# Mutating a helical minibinder against a CopG domain protein

How does a binder grip a surface where hydrophobic side chains lie among lysines, arginines and other polar groups? It has to cover the nonpolar parts without stranding charges away from water or a partner. That is the problem at this largely helical site on the ribbon-helix-helix protein CopG domain-containing protein from Oscillospiraceae.

Target sequence: MKAEVSPLGKNVYSLVLLDDVVDAVDRLACERSVSRSSLVNQILAKYLSCPIPETRIHDIFSCMESMLAEIDNFKIREQPNSSMVTIRSSIHYRYRPTVRYTLELYRKYEPYIGGLRAAFRTQNSSLLQISEDFFHFWQELENQLIGPYFAGREVPSSAEPGRYTRRLRCPKNENDRTCEKSAHAILCYLHEFDSALKEYLGASESGSNLKKAEHKIKREYLEYLKNAIIL

Starting binder: MRRRRFDDDDDDEEDDEEYILELMLEAAMELLEEVLEELEEGDDDDDPEDREERREKIERKLELAAMIFEIYLEELEEAEKKRR

A model of the two together, with the target as the first chain:
Amino acid sequence: MKAEVSPLGKNVYSLVLLDDVVDAVDRLACERSVSRSSLVNQILAKYLSCPIPETRIHDIFSCMESMLAEIDNFKIREQPNSSMVTIRSSIHYRYRPTVRYTLELYRKYEPYIGGLRAAFRTQNSSLLQISEDFFHFWQELENQLIGPYFAGREVPSSAEPGRYTRRLRCPKNENDRTCEKSAHAILCYLHEFDSALKEYLGASESGSNLKKAEHKIKREYLEYLKNAIIL
Amino acid sequence: MRRRRFDDDDDDEEDDEEYILELMLEAAMELLEEVLEELEEGDDDDDPEDREERREKIERKLELAAMIFEIYLEELEEAEKKRR
């Protein structure tokens, strides 16, 4: 039977399937919080090696998990749903708070492959203020150094007390879009952000010159860029 | 971490745009030096996959260097407009 063409590249197809198989699919779909159709597409695409957004997202997260297993400073990982992962990092600051990174990957990867959020779980007003100061510093730094890669010459981000969000650019070069390179680029960016945040907070806590810390962060960012895939 | 033996001079300056522009030019020069090194080392490379990887690395570094120069020239043009 001929299926009608859908504007979304999806069509309705009629299939005769075993009830026991469909029941198993539905149980797994429920566990993964996806529809029956979505899970069937993912299973078939994986088995047939057919690229679809769900497979791409899964593969990027799988690569990231492998890479994170080799890094101790990001010790706890959670995956609240199939398109998000949460990574925690401990900070040497009063009461040893954690910063929580949430990465979301989009199904439509152009012009952005996803978004990154950094958030503190704290009520310490000093930490919240210093973190917001850092986020504004980081925004200005990125707009100056890599703004030309983005529409409007601004990196899409927002900064609030204890919360930072930033969209991740889809690289122009198709060779930089593999799952391995995407995972590596995301983790390198996260590592650079986390390192800079810790350095800024450390300088603030010890009473050190923040301007000196800012200059050091700028130098480290430029060094990071030399081998980076710009997201 | 980048080695800066004499950073103890303490540019305790404000967010000086001149400082960041100097860092950008330094980074662009280092990128060009790295490209030259890649070109010299590549003469002994026969593997097609390694040659393609080296080409991609060189291209990426040149693109970044070009963008840095573009930003620098734009900042110089902006400074000239403010003097008018």

All structures and effects on binding described here are computed, not measured. The starting minibinder has 84 residues, so higher numbers always denote target residues. Each variant is made from, and compared with, the best design so far, called the incumbent.

## Y19->F

Q: What follows from removing the hydroxyl of binder Y19, in helix 1?

A: Y19->F is predicted to improve binding and becomes the incumbent. The starting design has no reliable placement on the target, whereas F19 rests against target H215 and K218. The hydroxyl may be awkward to accommodate there.

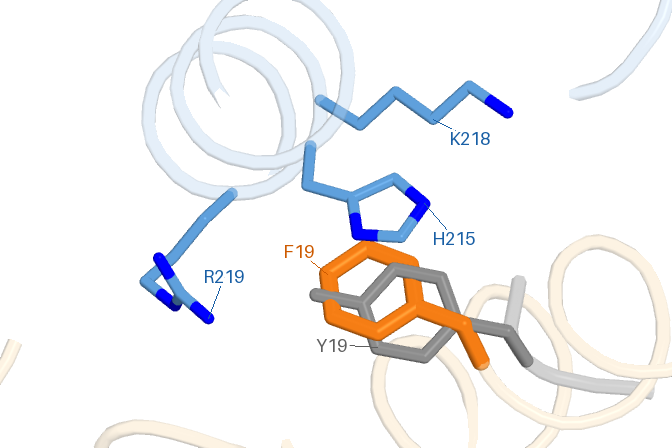
Y19->F beside target H215, K218 and R219, with the old side chain gray, the new one orange and target residues blue. Here and below, any dashes link polar atoms that lie close in one sampled model; the text follows the consensus of the predictions, so the two can differ.

## R60->K

Q: How does lysine compare with arginine at position 60, in helix 2?

A: R60->K scores below the incumbent. R60 forms a salt bridge with target D176, near the like charge of K181, while the variant's placement is uncertain. Positive charge alone seems insufficient, and arginine's reach or broader hydrogen bonding may matter.

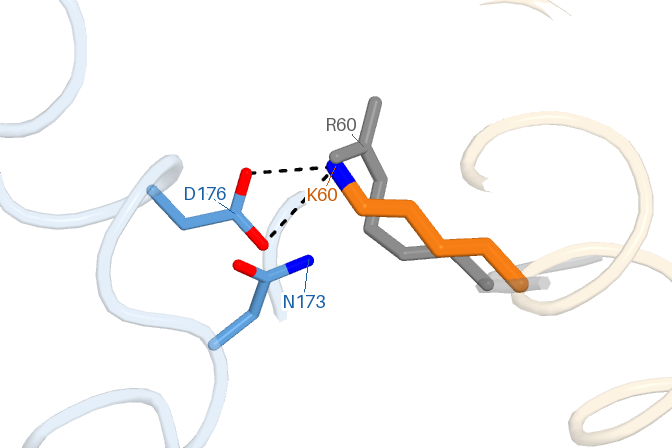
R60->K with target N173 and D176.

## K61->D

Q: What does aspartate do in place of K61, in helix 2?

A: K61->D brings a large predicted loss. K61 donates hydrogen bonds to target N227 and the backbone of K226. The short, negative aspartate side chain cannot donate them, which may explain why no dependable binding mode emerges.

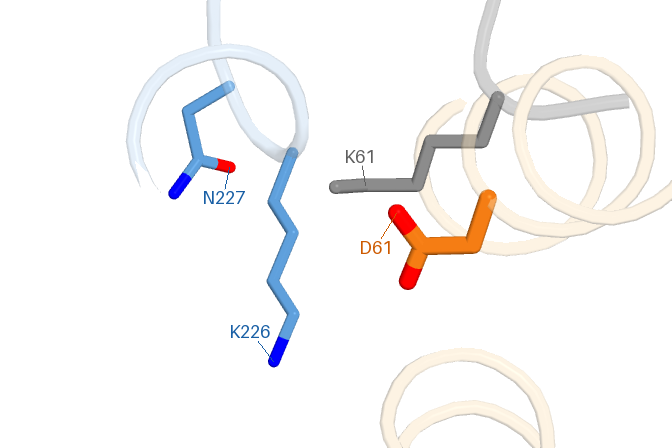
K61->D with target K226 and N227.

## F19->K

Q: What happens when the ring at position 19 becomes a lysine?

A: F19->K is predicted to impair binding severely. F19 lies against target H215 and K218, but the variant cannot be placed with confidence. Lysine probably gives up flat packing surface while bringing positive charge toward a basic patch.

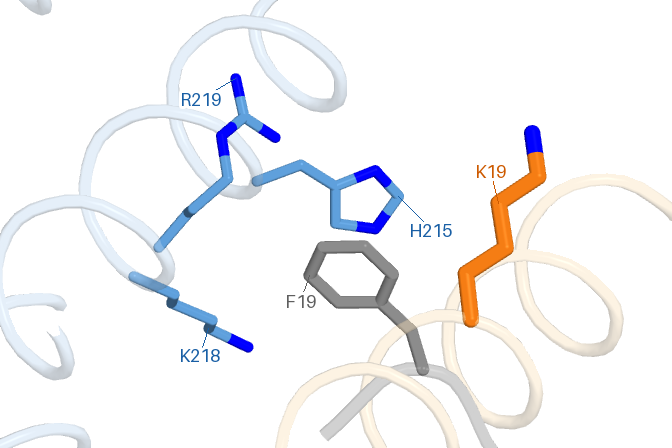
F19->K with target H215, K218 and R219.

## M67->V

Q: How does a short, branched side chain fare at position 67, in helix 2?

A: M67->V yields a large predicted gain and is carried forward. Methionine contacts target I146, P148 and Y149, and valine keeps P148 and Y149. Elsewhere, binder E52 gains a hydrogen bond to N175, R60 meets I229, and E63 settles against Y149. The compact valine may let the whole helix seat better.

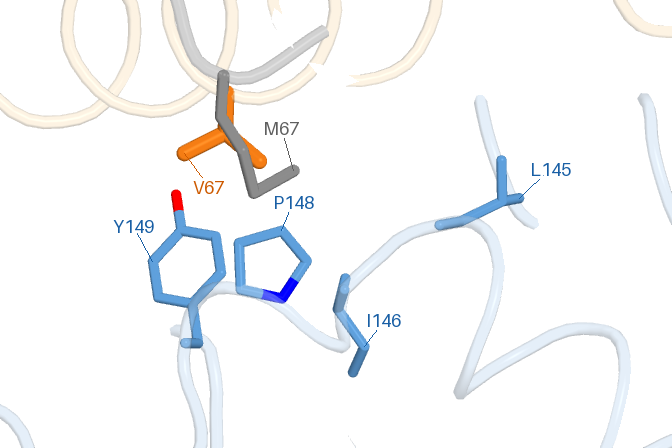
M67->V with target L145, I146, P148 and Y149.

## E63->R

Q: What comes of reversing the charge at position 63, in helix 2?

A: E63->R scores far below the incumbent. E63 leans on target Y149 and forms a salt bridge with K172. Arginine would plausibly turn that attraction into repulsion, and the modelled complex becomes unreliable.

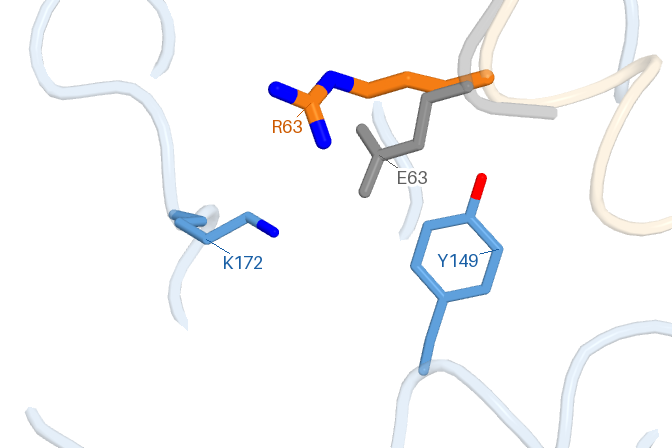
E63->R with target Y149 and K172, the variant laid onto the earlier design's pose.

## L23->F

Q: How does an aromatic ring compare with leucine at position 23, in helix 1?

A: A large predicted loss follows L23->F. Leucine nestles among target K218, R219 and L222, whereas the variant finds no convincing position. Both side chains are hydrophobic, so the ring's size or shape is the likely difficulty.

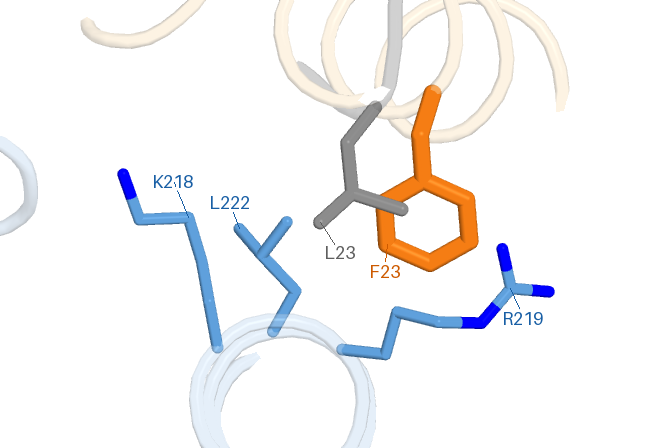
L23->F with target K218, R219 and L222.

## I20->S

Q: What does a small polar residue do at position 20, in helix 1?

A: I20->S is predicted to impair binding. Isoleucine packs against target K218. Serine instead hydrogen bonds to Q144 and K218, and binder I71 gains contact with Q144. Such bonds compete with water and apparently do not repay the lost nonpolar packing.

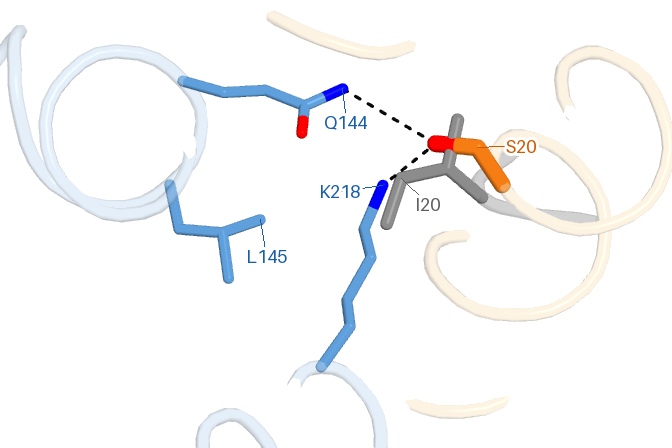
I20->S with target Q144, L145 and K218.

## R5->G

Q: What is the effect of removing the side chain of binder loop residue R5?

A: R5->G scores about level with the incumbent, which stays. Neither residue makes lasting contact with the target, consistent with a position outside the interface.

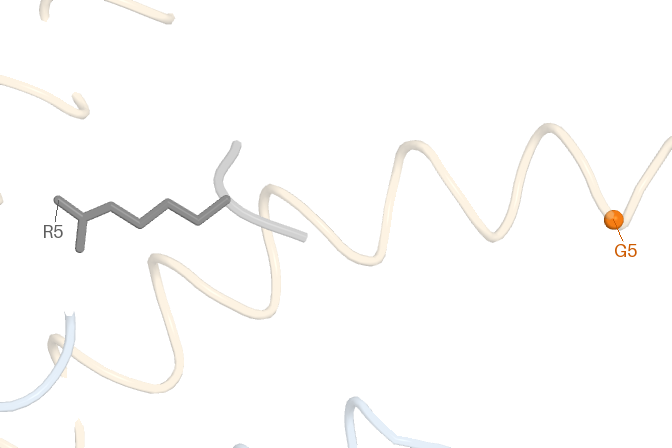
R5->G, with the old binder laid onto the new pose and no target residue close enough to draw.

## F19->W

Q: How does a larger ring system fare at position 19?

A: F19->W scores far below the incumbent. The fit of F19 against target H215 and K218 gives way to an uncertain pose. Taken with tyrosine and lysine, this suggests a spot suited to a modest ring without polar groups.

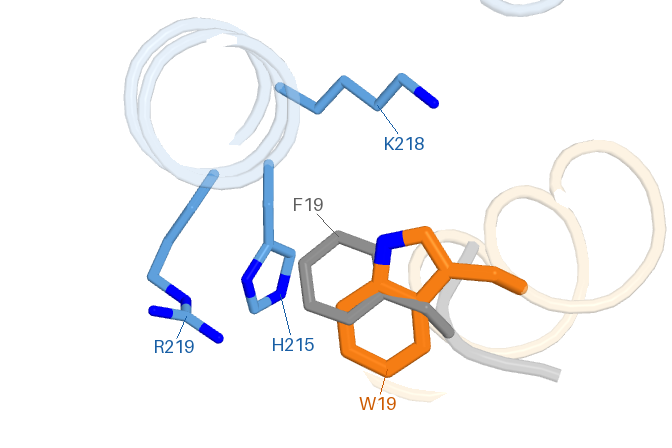
F19->W with target H215, K218 and R219.

## E70->H

Q: What happens when histidine replaces E70, in helix 2?

A: E70->H leaves predicted binding essentially unchanged and is not kept. Glutamate forms a salt bridge with target R153, which histidine only grazes. This particular ion pair seems to contribute little.

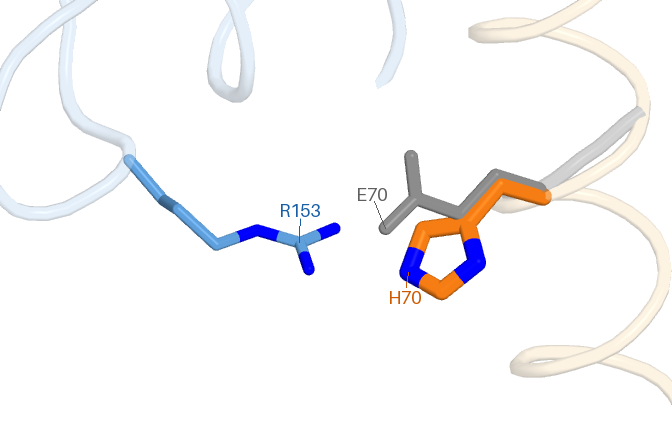
E70->H with target R153.

## E30->Y

Q: What does tyrosine do in place of E30, in helix 1?

A: E30->Y is predicted to impair binding greatly. E30 lies against target K226 and pairs with its charge, despite the nearby acidic E223. Tyrosine keeps only the packing. Binder D16 gains contact with H215, but L23 loses K218, A27 loses L222, and E52 loses its hydrogen bond to N175. The missing salt bridge and added bulk may together shift the binder.

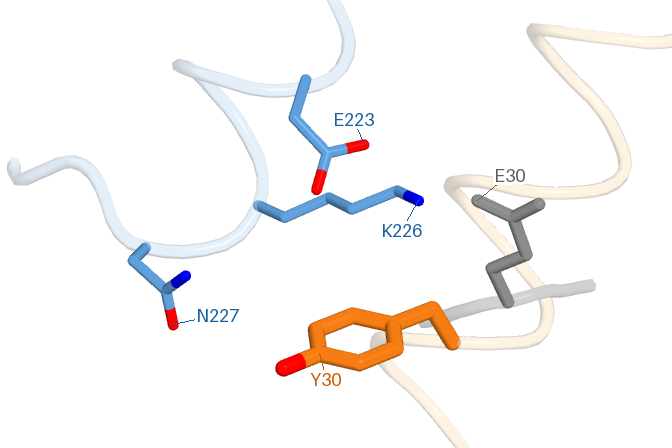
E30->Y with target E223, K226 and N227.

## R60->P

Q: How does proline fare at position 60?

A: R60->P produces a large predicted loss. Arginine pairs with target D176 and touches I229, while proline holds no steady contact. Binder E75 also loses its hydrogen bond to Q144, and E56 no longer sits near the like charge of D176. Besides removing arginine's interactions, proline may distort helix 2.

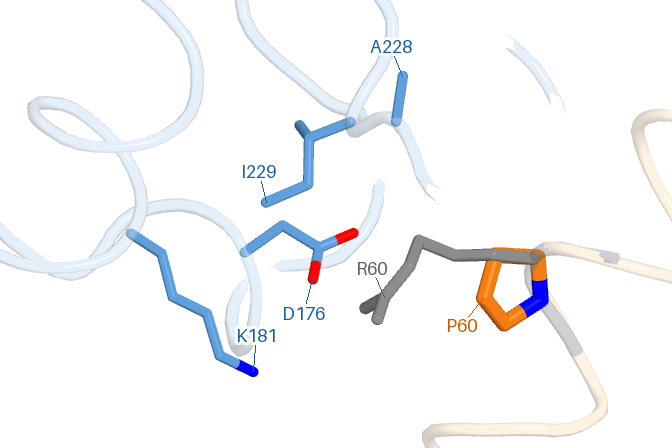
R60->P with target D176, K181, A228 and I229.

## R5->L

Q: What does a hydrophobic residue do at loop position 5?

A: R5->L makes no appreciable difference to predicted binding, so the incumbent stands. Leucine, like arginine and glycine, has no persistent partner on the target.

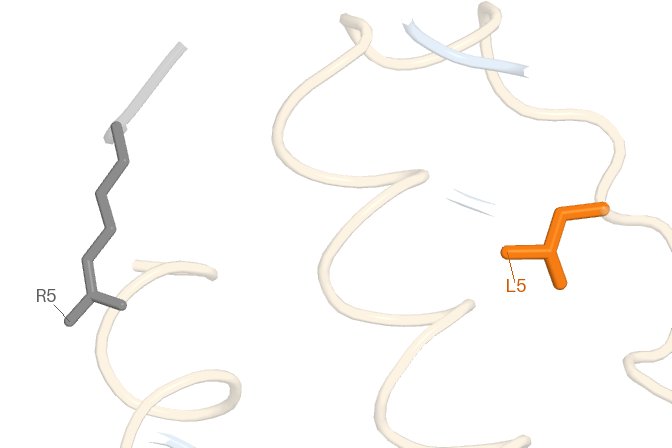
R5->L, with the old binder laid onto the new pose and no target residue near enough to show.

## E52->N

Q: What follows from a neutral amide at position 52, in helix 2?

A: E52->N scores roughly even with the incumbent and is not adopted. Glutamate hydrogen bonds to target N175, and the shorter asparagine has no regular contact. That bond appears dispensable, so it is unlikely to explain the predicted gain from M67->V.

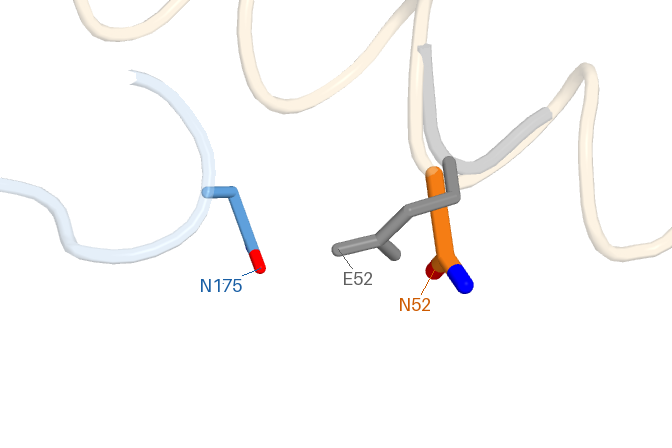
E52->N with target N175.

## I20->M

Q: How does methionine compare with isoleucine at position 20?

A: I20->M scores above the incumbent and replaces it. Methionine keeps the contact with target K218 and also reaches L145. Alongside the serine result, this suggests that nonpolar reach matters here.

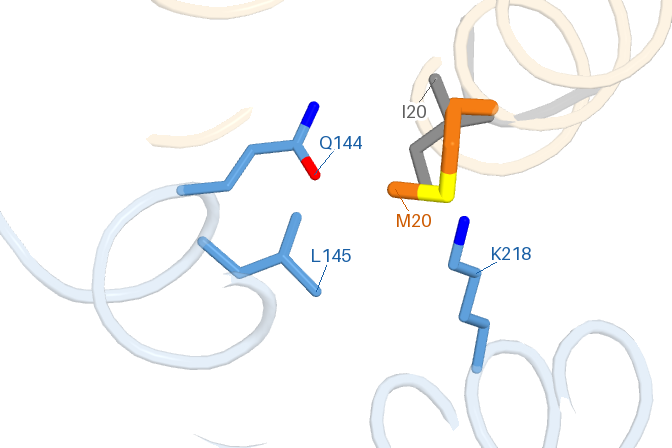
I20->M with target Q144, L145 and K218.

## Y19->F/I20->M/M67->V

The best design overall carries these three mutations. It scores far above the start, and its interface is predicted with confidence.

Final binder: MRRRRFDDDDDDEEDDEEFMLELMLEAAMELLEEVLEELEEGDDDDDPEDREERREKIERKLELAAVIFEIYLEELEEAEKKRR

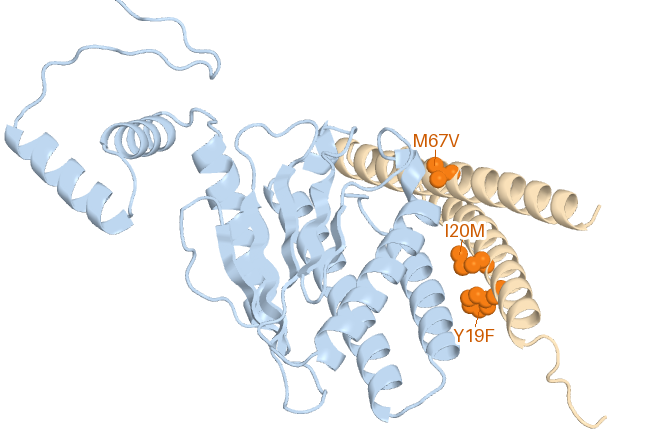
The whole final complex, with the target pale blue, the binder pale orange and the side chains of Y19->F/I20->M/M67->V as orange spheres.

## What this target wants from a binder

The predictions favor two helices presenting closely fitted nonpolar side chains. On helix 1, they favor phenylalanine at 19 against target H215, K218 and R219, methionine at 20 spanning L145 and K218, and leucine at 23 among K218, R219 and L222. The hydrocarbon stems of lysine and arginine can serve as packing surfaces. On helix 2, they favor a compact valine at 67 against P148 and Y149. Binder M24, A27, L31, L64 and I71 extend the modelled packing, though no variant tests them.

Around this core, the predictions favor specific polar partners: binder E30 with target K226, R60 with D176, K61 with N227 and the K226 backbone, and E63 against Y149. Binder positions 5, 52 and 70 tolerate the mutations tried, so a modelled hydrogen bond or salt bridge is not always an important one.

The predictions disfavor tyrosine, lysine or tryptophan at 19, serine at 20, phenylalanine at 23, tyrosine at 30, lysine or proline at 60, methionine at 67, and charge reversal at 61 or 63.